# Swapping residues in a minibinder against Exosporium protein C

The target is Exosporium protein C from Paenibacillaceae, possibly a single domain of it.

Target sequence: MAVLIEHVINVPTPITNGAAIDIPQTPAGQGIALVRVTIPAQYPVNRVQLDATVGLQGIAGIPRVLFRVFRDGTEIYYGLQGIETGLETFSLTSFIAADINVAPGVHDYVLSVEKLGAATQARVIGPIVFTALATA

Starting binder: SAAERRLRAVFDFADAFELHYREAKRGGRDIAPILKNLIRNLVRIADPDSPEGRALAEAAAFIERNERRLEELARELEREFEGVLRVVRERRRQ

Predicted starting complex, target first:
Amino acid sequence: MAVLIEHVINVPTPITNGAAIDIPQTPAGQGIALVRVTIPAQYPVNRVQLDATVGLQGIAGIPRVLFRVFRDGTEIYYGLQGIETGLETFSLTSFIAADINVAPGVHDYVLSVEKLGAATQARVIGPIVFTALATA
Amino acid sequence: SAAERRLRAVFDFADAFELHYREAKRGGRDIAPILKNLIRNLVRIADPDSPEGRALAEAAAFIERNERRLEELARELEREFEGVLRVVRERRRQ
Repeated sequence: MAVLIEHVINVPTPITNGAAIDIPQTPAGQGIALVRVTIPAQYPVNRVQLDATVGLQGIAGIPRVLFRVFRDGTEIYYGLQGIETGLETFSLTSFIAADINVAPGVHDYVLSVEKLGAATQARVIGPIVFTALATA
Repeated sequence: SAAERRLRAVFDFADAFELHYREAKRGGRDIAPILKNLIRNLVRIADPDSPEGRALAEAAAFIERNERRLEELARELEREFEGVLRVVRERRRQ
């Protein structure tokens, strides 16, 4: 039987016109959401499922957006989403990441964005939902 | 209110921005572009008429002033390098 350790949700306050985050050129990156998970010592065998949904807008060219998830500064997941400025200028990107047998203690998970291609431009326009579900 | 929502958004995004910056710094990554990006993005999020909005605008202005100076220096270094390349090419012809 699975044990619920913790379910954490971060939904940065949406601001019409105010949540437009320019997506920087790799490798600089920009963190956009944070969840904090505490793993009790009694559950050394565990799972942390991370879910993210991010609204994007292509501004120039054909951007490729690189999503990264870090646990305590260590990259545990990456994903690429292509967007463009024509027919597919808006994207609502969702993904699932997993972290397994996370050590006891407090851990910070950060979702970040960066773009590939120096001549392209893209933005995070919202929504942003970032969650962690820890189970054993 | 809209002002309260902007302030909350600043807090929400600032935490993620700072943690990403702090972890990048600990990992030895070049932090200058990360700091430029976070300040510029927070300026867009914050209420420009708030104390935090004015502080962010000052930081962005500081970046703008220094970025021009750095670009000028980079162009000078490029000119010096082209001079070196010219000398090297002259030596090859001999």

All structures and outcomes here come from computation, not from measurements of binding.

## 1. Position 9

The first candidate swaps A to H at position 9, where the binder's first helix rests against target T13 and I15. It ranks worse than the starting design, which remains the baseline. The model cannot place it reliably, so its contacts are unknown. An imidazole may fit poorly where a methyl group sat.

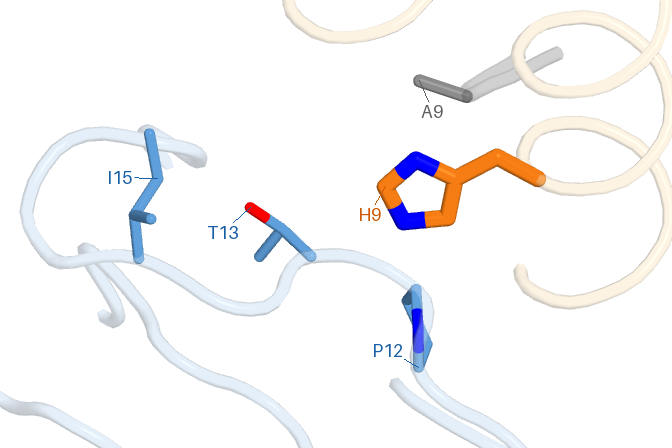
A to H at position 9 beside target P12, T13 and I15, with the old side chain gray, the new one orange and target residues blue. Here and below, any dashes link polar atoms that lie close in one sampled model; the text follows the consensus of the predictions, so the two can differ.

## 2. Position 45

Next is I to W at position 45, in the second helix, where isoleucine meets target I15. Predicted affinity falls, and the swap is dropped. No dependable complex emerges. Tryptophan is also hydrophobic, but its rigid indole is probably too bulky here.

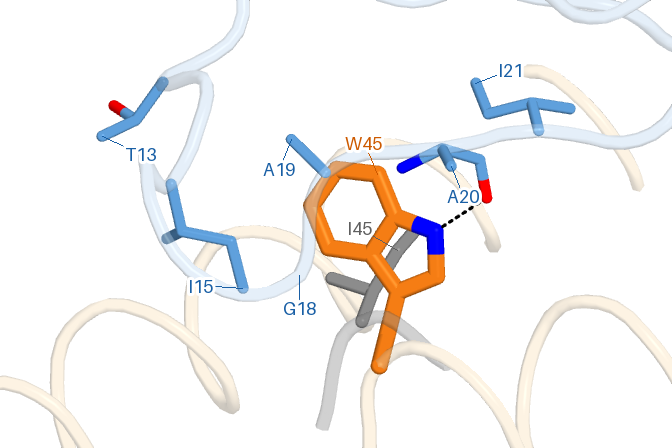
I to W at position 45, with target T13, I15, A20 and I21.

## 3. Positions 38 and 60

This candidate combines L to N at position 38 with A to V at position 60. L38, in the second helix, has a backbone hydrogen bond with target Q30. A60, in the third, makes no lasting target contact.

The pair ranks far better and becomes the baseline. N38 hydrogen bonds to Q30, V60 stays off the interface, and binder F13 gains contact with target I15. An amide is a plausible partner for glutamine, but neither swap is tested alone, so the credit cannot be divided.

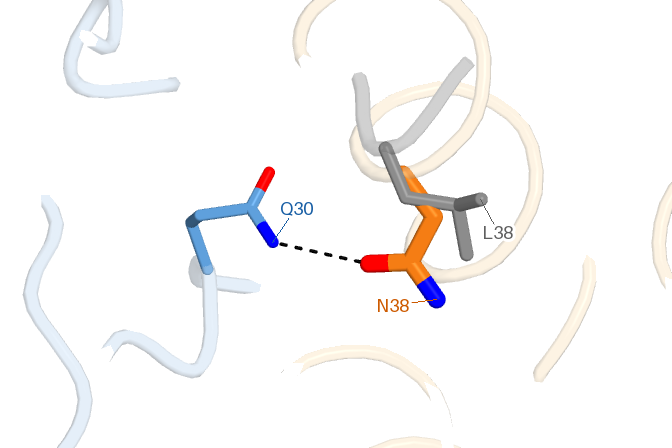
L to N at position 38, with target Q30.

## 4. Position 17

Here the swap is F to K at position 17. The first-helix phenylalanine lies against target I21, Q30 and G31. The candidate is expected to be a much weaker binder, and its placement is uncertain. Glycine has no side chain, so it likely offers a flat surface that suits a ring better than a flexible, charged lysine.

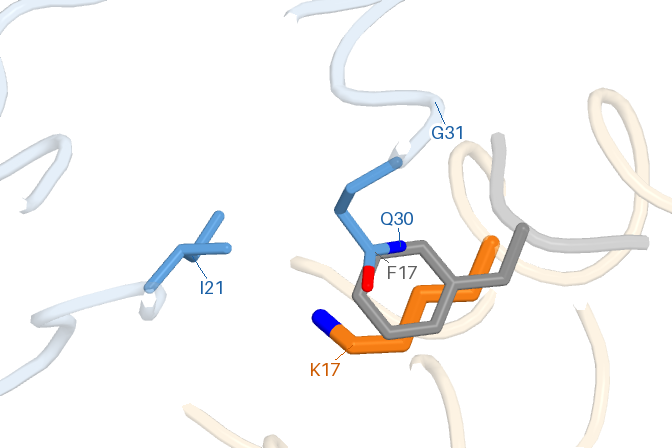
F to K at position 17, with target I21, Q30 and G31.

## 5. Positions 19 and 29

L to F at position 19 comes with R to K at position 29. L19, in the first helix, contacts target L34, D108 and V110. R29, in a loop, touches target F70 and sits near the similarly charged R68.

By the model, this candidate is far less likely to bind. F19 keeps leucine's partners and adds D72, while K29 has no steady partner. Binder H20 gains contact with target G29 but loses its hydrogen bond to the G31 backbone. Those losses may matter, though either swap could be responsible.

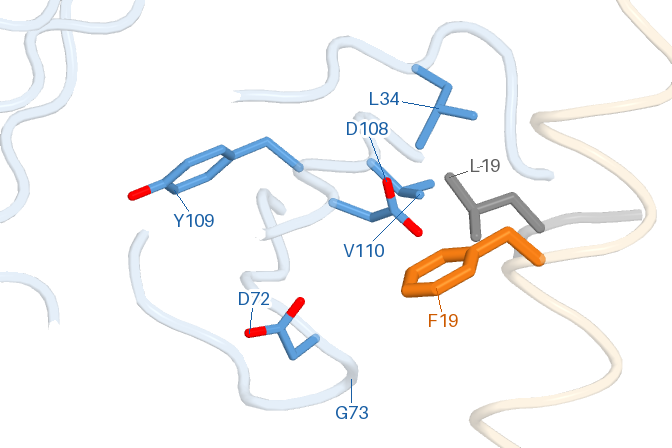
L to F at position 19, with target L34, D72, D108 and V110.

## 6. Positions 17 and 44

The swaps are F to L at position 17 and R to V at position 44. F17 covers target I21, Q30 and G31. R44, in the second helix, hydrogen bonds to the target's A20 backbone, near R123.

Predicted affinity falls sharply, with no trustworthy binding arrangement. Leucine lacks the flat ring and valine's side chain cannot donate a hydrogen bond, so either could contribute.

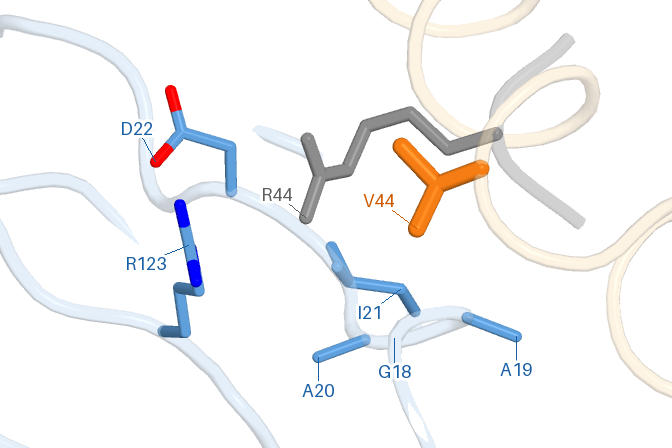
R to V at position 44, overlaid on the earlier design's pose, with target A20, D22 and R123.

## 7. Position 29

R to M at position 29 replaces the arginine touching target F70, removing a positive charge near target R68. The result ranks worse. M29 only grazes target P27, and binder H20 picks up target G29. Any relief from repulsion seems to be outweighed by losing the F70 contact.

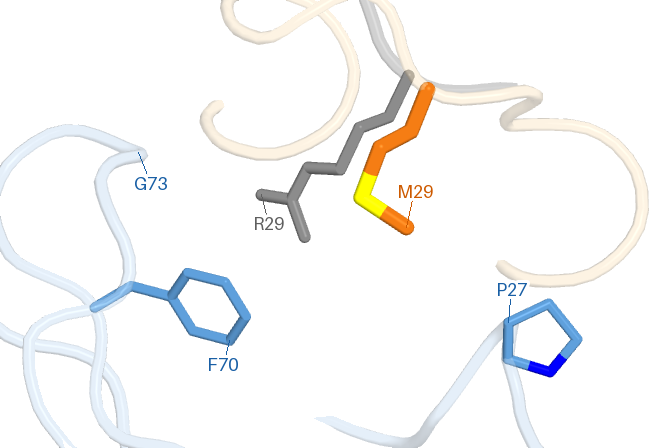
R to M at position 29, with target P27, F70 and G73.

## 8. Position 29

R to H at position 29 puts a shorter, ring-shaped side chain in place of that same arginine beside target F70 and R68. This one ranks far worse, and H29 holds no consistent target contact. Lysine, methionine and histidine all miss F70, which suggests that arginine's reach and flat guanidinium group are useful here.

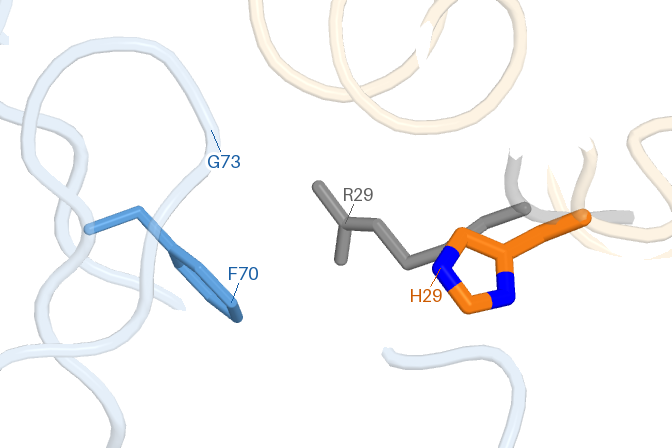
R to H at position 29, with target F70 and G73.

## 9. Positions 37 and 41

N to H at position 37 is paired with N to Y at position 41, both in the second helix. N37 touches target P24 and hydrogen bonds to the G29 backbone. N41 contacts target I21, D22 and Q30, hydrogen bonding to Q30 and the D22 backbone.

A much weaker binder is expected, and the model settles on no clear complex. Larger rings probably cannot reproduce the geometry of these small amides, although their separate effects are unknown.

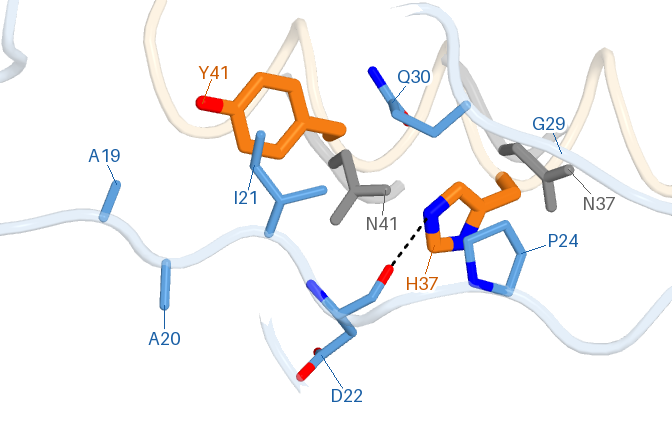
N to H at position 37 and N to Y at position 41, with target D22, P24, G29 and Q30.

## 10. Position 34

The swap is I to W at position 34, where the second helix meets target A28. By the model, binding becomes far less likely. Without a reliable structure the cause is a guess, but the indole may crowd this target loop or disturb the binder's own packing.

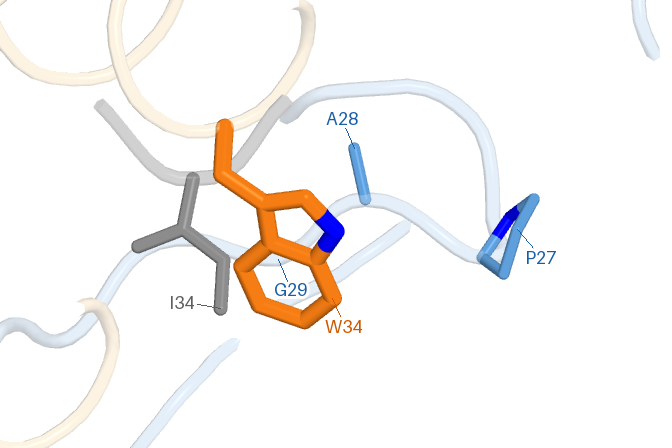
I to W at position 34, with target P27, A28 and G29.

## 11. Position 38

N to T at position 38 changes the residue hydrogen bonded to target Q30. Predicted affinity drops steeply. T38 still bonds to Q30, now with a backbone bond too, while binder F13 loses target I15. The local contacts do not explain such a drop. Threonine's branching next to the backbone may subtly distort the helix.

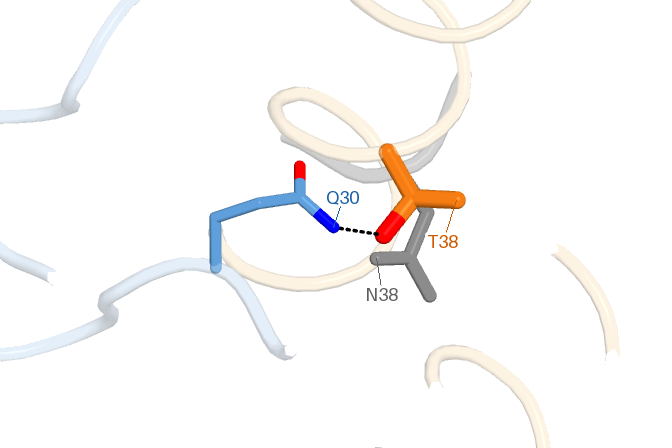
N to T at position 38, with target Q30.

## 12. Positions 9 and 37

This candidate has A to S at position 9 and N to H at position 37. A9 touches target T13, while N37 meets target P24 and bonds to the G29 backbone.

It ranks far worse and cannot be docked with confidence. Both candidates carrying H37 fare badly, making it a suspect, but each has a second swap. Serine's polarity could also be unwelcome.

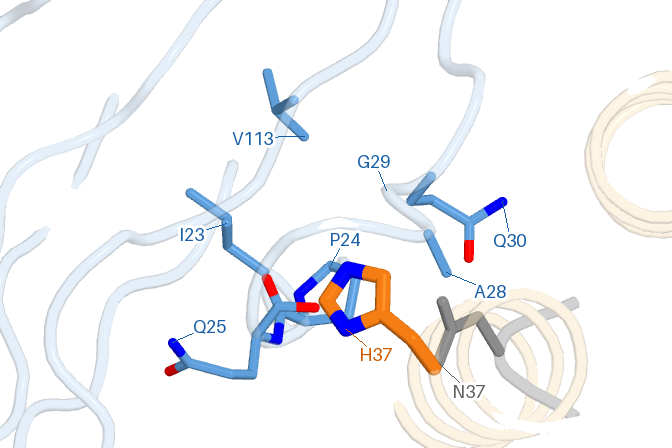
N to H at position 37, overlaid on the earlier design's pose, with target P24, A28, G29 and Q30.

## 13. Positions 17 and 19

F to I at position 17 accompanies L to F at position 19. F17 lies on target I21, Q30 and G31, and L19 on L34, D108 and V110.

The model makes this a far weaker binder. I17 merely brushes Q30 and G31, and F19 trades V110 for R36. Binder F13 loses target I15, and H20 loses its G31 backbone bond. Binder R29 gains a hydrogen bond to the target's P27 backbone and R44 a salt bridge with D22, evidently without compensating. Every candidate lacking F17 ranks far worse, which points toward the ring's importance.

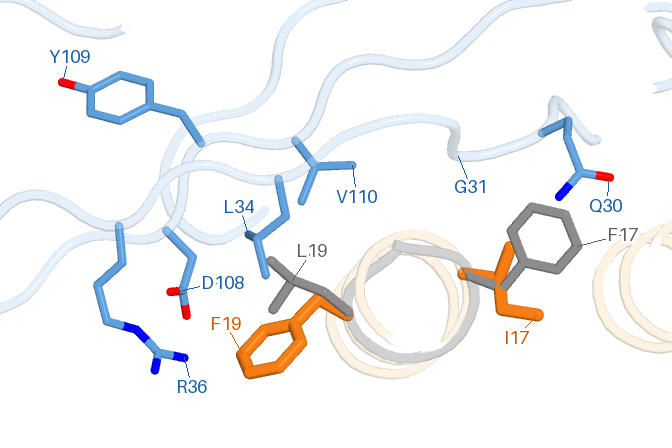
F to I at position 17 and L to F at position 19, with target Q30, G31, L34, R36, D108 and V110.

## 14. Position 13

F to Y at position 13 adds a hydroxyl to the first-helix ring that sits among target P12, I15, I21 and I128. Predicted affinity rises, and Y13 joins the baseline. Its partners are unchanged and no new hydrogen bond appears, so the contacts leave the gain unexplained. Tyrosine may preserve the hydrophobic fit while presenting a polar edge to water.

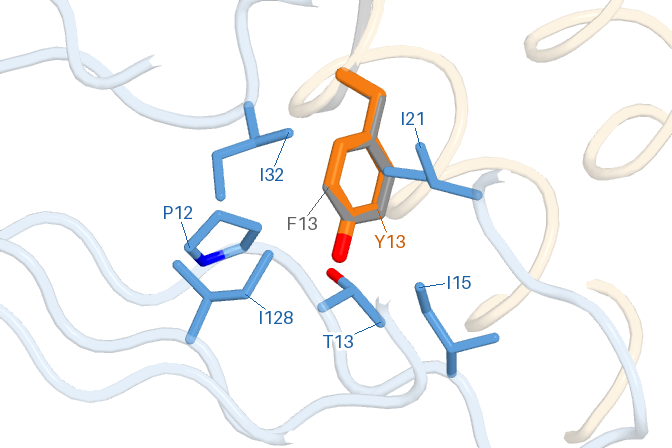
F to Y at position 13, with target P12, I15, I21 and I128.

## 15. Position 43

V to L at position 43 alters a second-helix residue with no regular target contact. The candidate ranks worse than the new baseline. L43 also stays clear of the target. Binder R29 gains target F70 and N41 gains Q30, while R5 loses T13. The effect is presumably indirect, through packing within the binder.

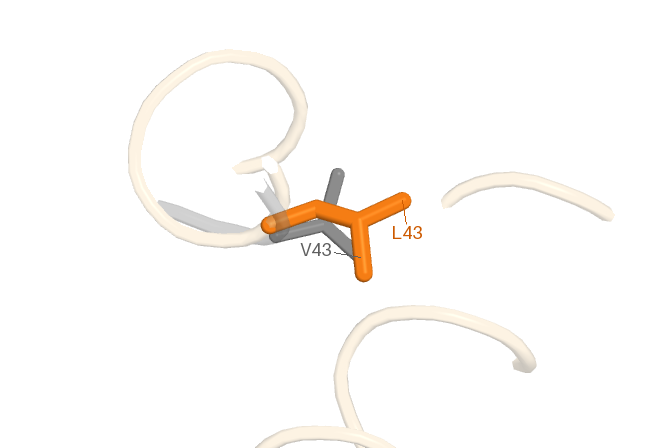
V to L at position 43, with no target residue near enough to draw.

## 16. Positions 16 and 19

A to I at position 16 is combined with L to F at position 19. In the first helix, A16 touches target I32 and A33, and L19 touches L34, D108 and V110.

Predicted affinity is about unchanged, so the baseline stays. I16 adds P12 and G31, while F19 loses V110. Binder Y13 gains a hydrogen bond to the target's T13 backbone, but F17 loses I21 and E23 loses G73. Gains and losses may cancel. F19 is tolerated in this pairing, so it need not have caused the earlier drops.

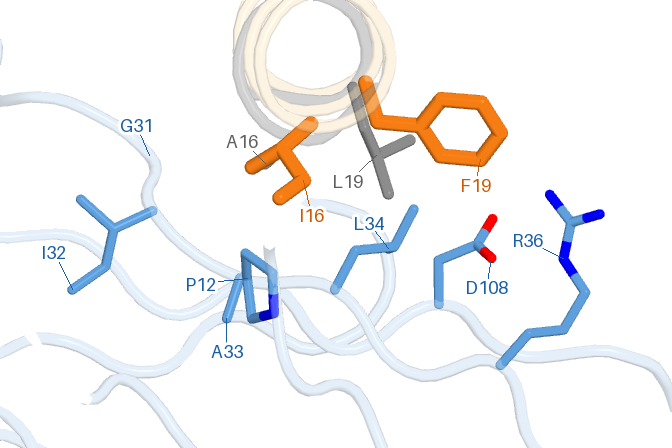
A to I at position 16 and L to F at position 19, with target P12, G31, I32, A33, L34 and D108.

## 17. Position 44

R to W at position 44 replaces the arginine that bonds to the target's A20 backbone near R123. The candidate is expected to bind much more weakly. W44 only skims target A19 and A20, though binder A9 gains target I15. A long, flexible hydrogen bond donor seems to suit this spot despite the nearby positive charge.

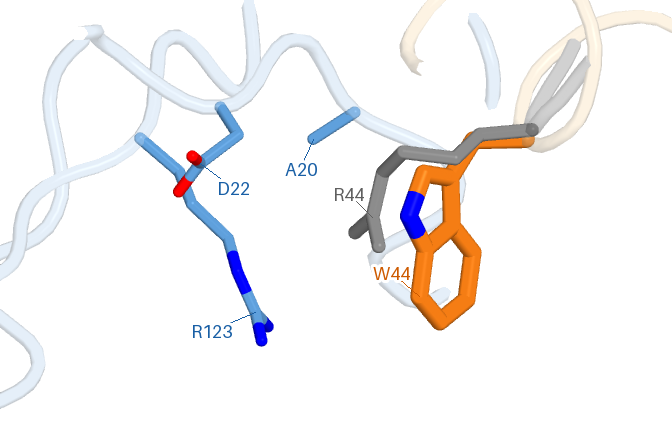
R to W at position 44, with target A20, D22 and R123.

## 18. Position 8

R to Q at position 8 changes a first-helix residue resting against target T13. It ranks better and becomes the baseline. Q8 keeps the T13 contact, so the contacts offer no clear reason. A shorter, neutral side chain may simply be enough beside an uncharged threonine.

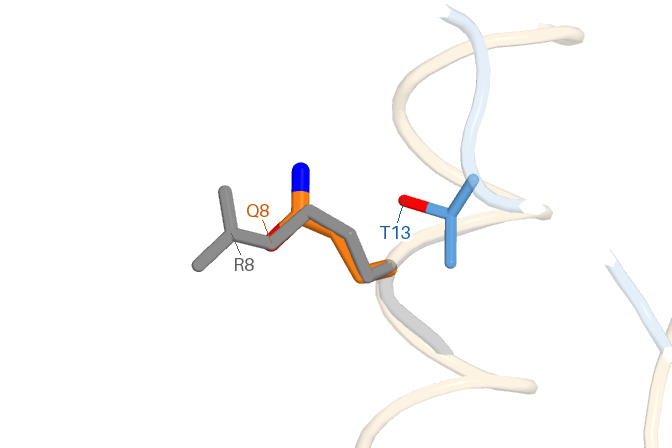
R to Q at position 8, with target T13.

## What the predictions favor

The best design is candidate 18, carrying Q8, Y13, N38 and V60. It ranks far better than the start, with a confidently modelled interface.

Final binder: SAAERRLQAVFDYADAFELHYREAKRGGRDIAPILKNNIRNLVRIADPDSPEGRALAEAVAFIERNERRLEELARELEREFEGVLRVVRERRRQ

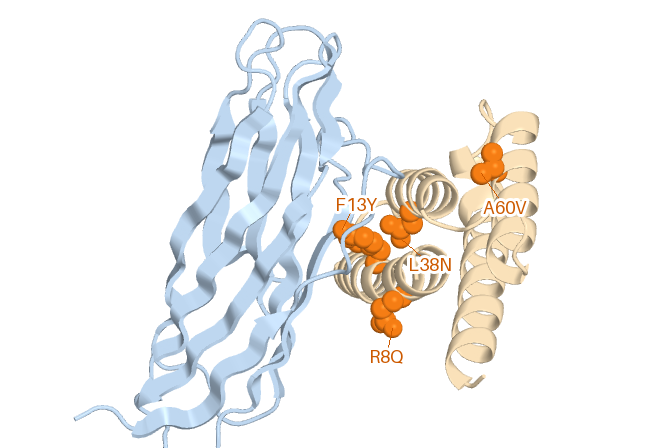
The final complex, with the target pale blue, the binder pale orange and side chains that differ from the start as orange spheres.

On the binder's first helix, the predictions favor aromatic rings: Y13 against target P12, I21 and I128, and F17 over Q30 and G31. Small A9 and neutral Q8 suit target T13, while A16 and L19 cover nearby strands with some apparent tolerance for change. Binder D12 and H20 hydrogen bond to target T13 and G31, and E23 to G73, though none of these was varied.

On the second helix, the favored pattern is small amides at 37, 38 and 41, bonding to target G29, Q30 and D22. Medium-sized aliphatic residues at 34 and 45 meet target A28 and I15. Arginine is preferred at 44 and at loop position 29, even with target arginines nearby.

The predictions argue against bulky rings at 9, 34, 44 and 45, losing the ring at 17, threonine at 38, and enlarging V43 to leucine. Above all, this target appears to want close-fitting side chains that preserve the hydrogen bonds to its backbone and to Q30.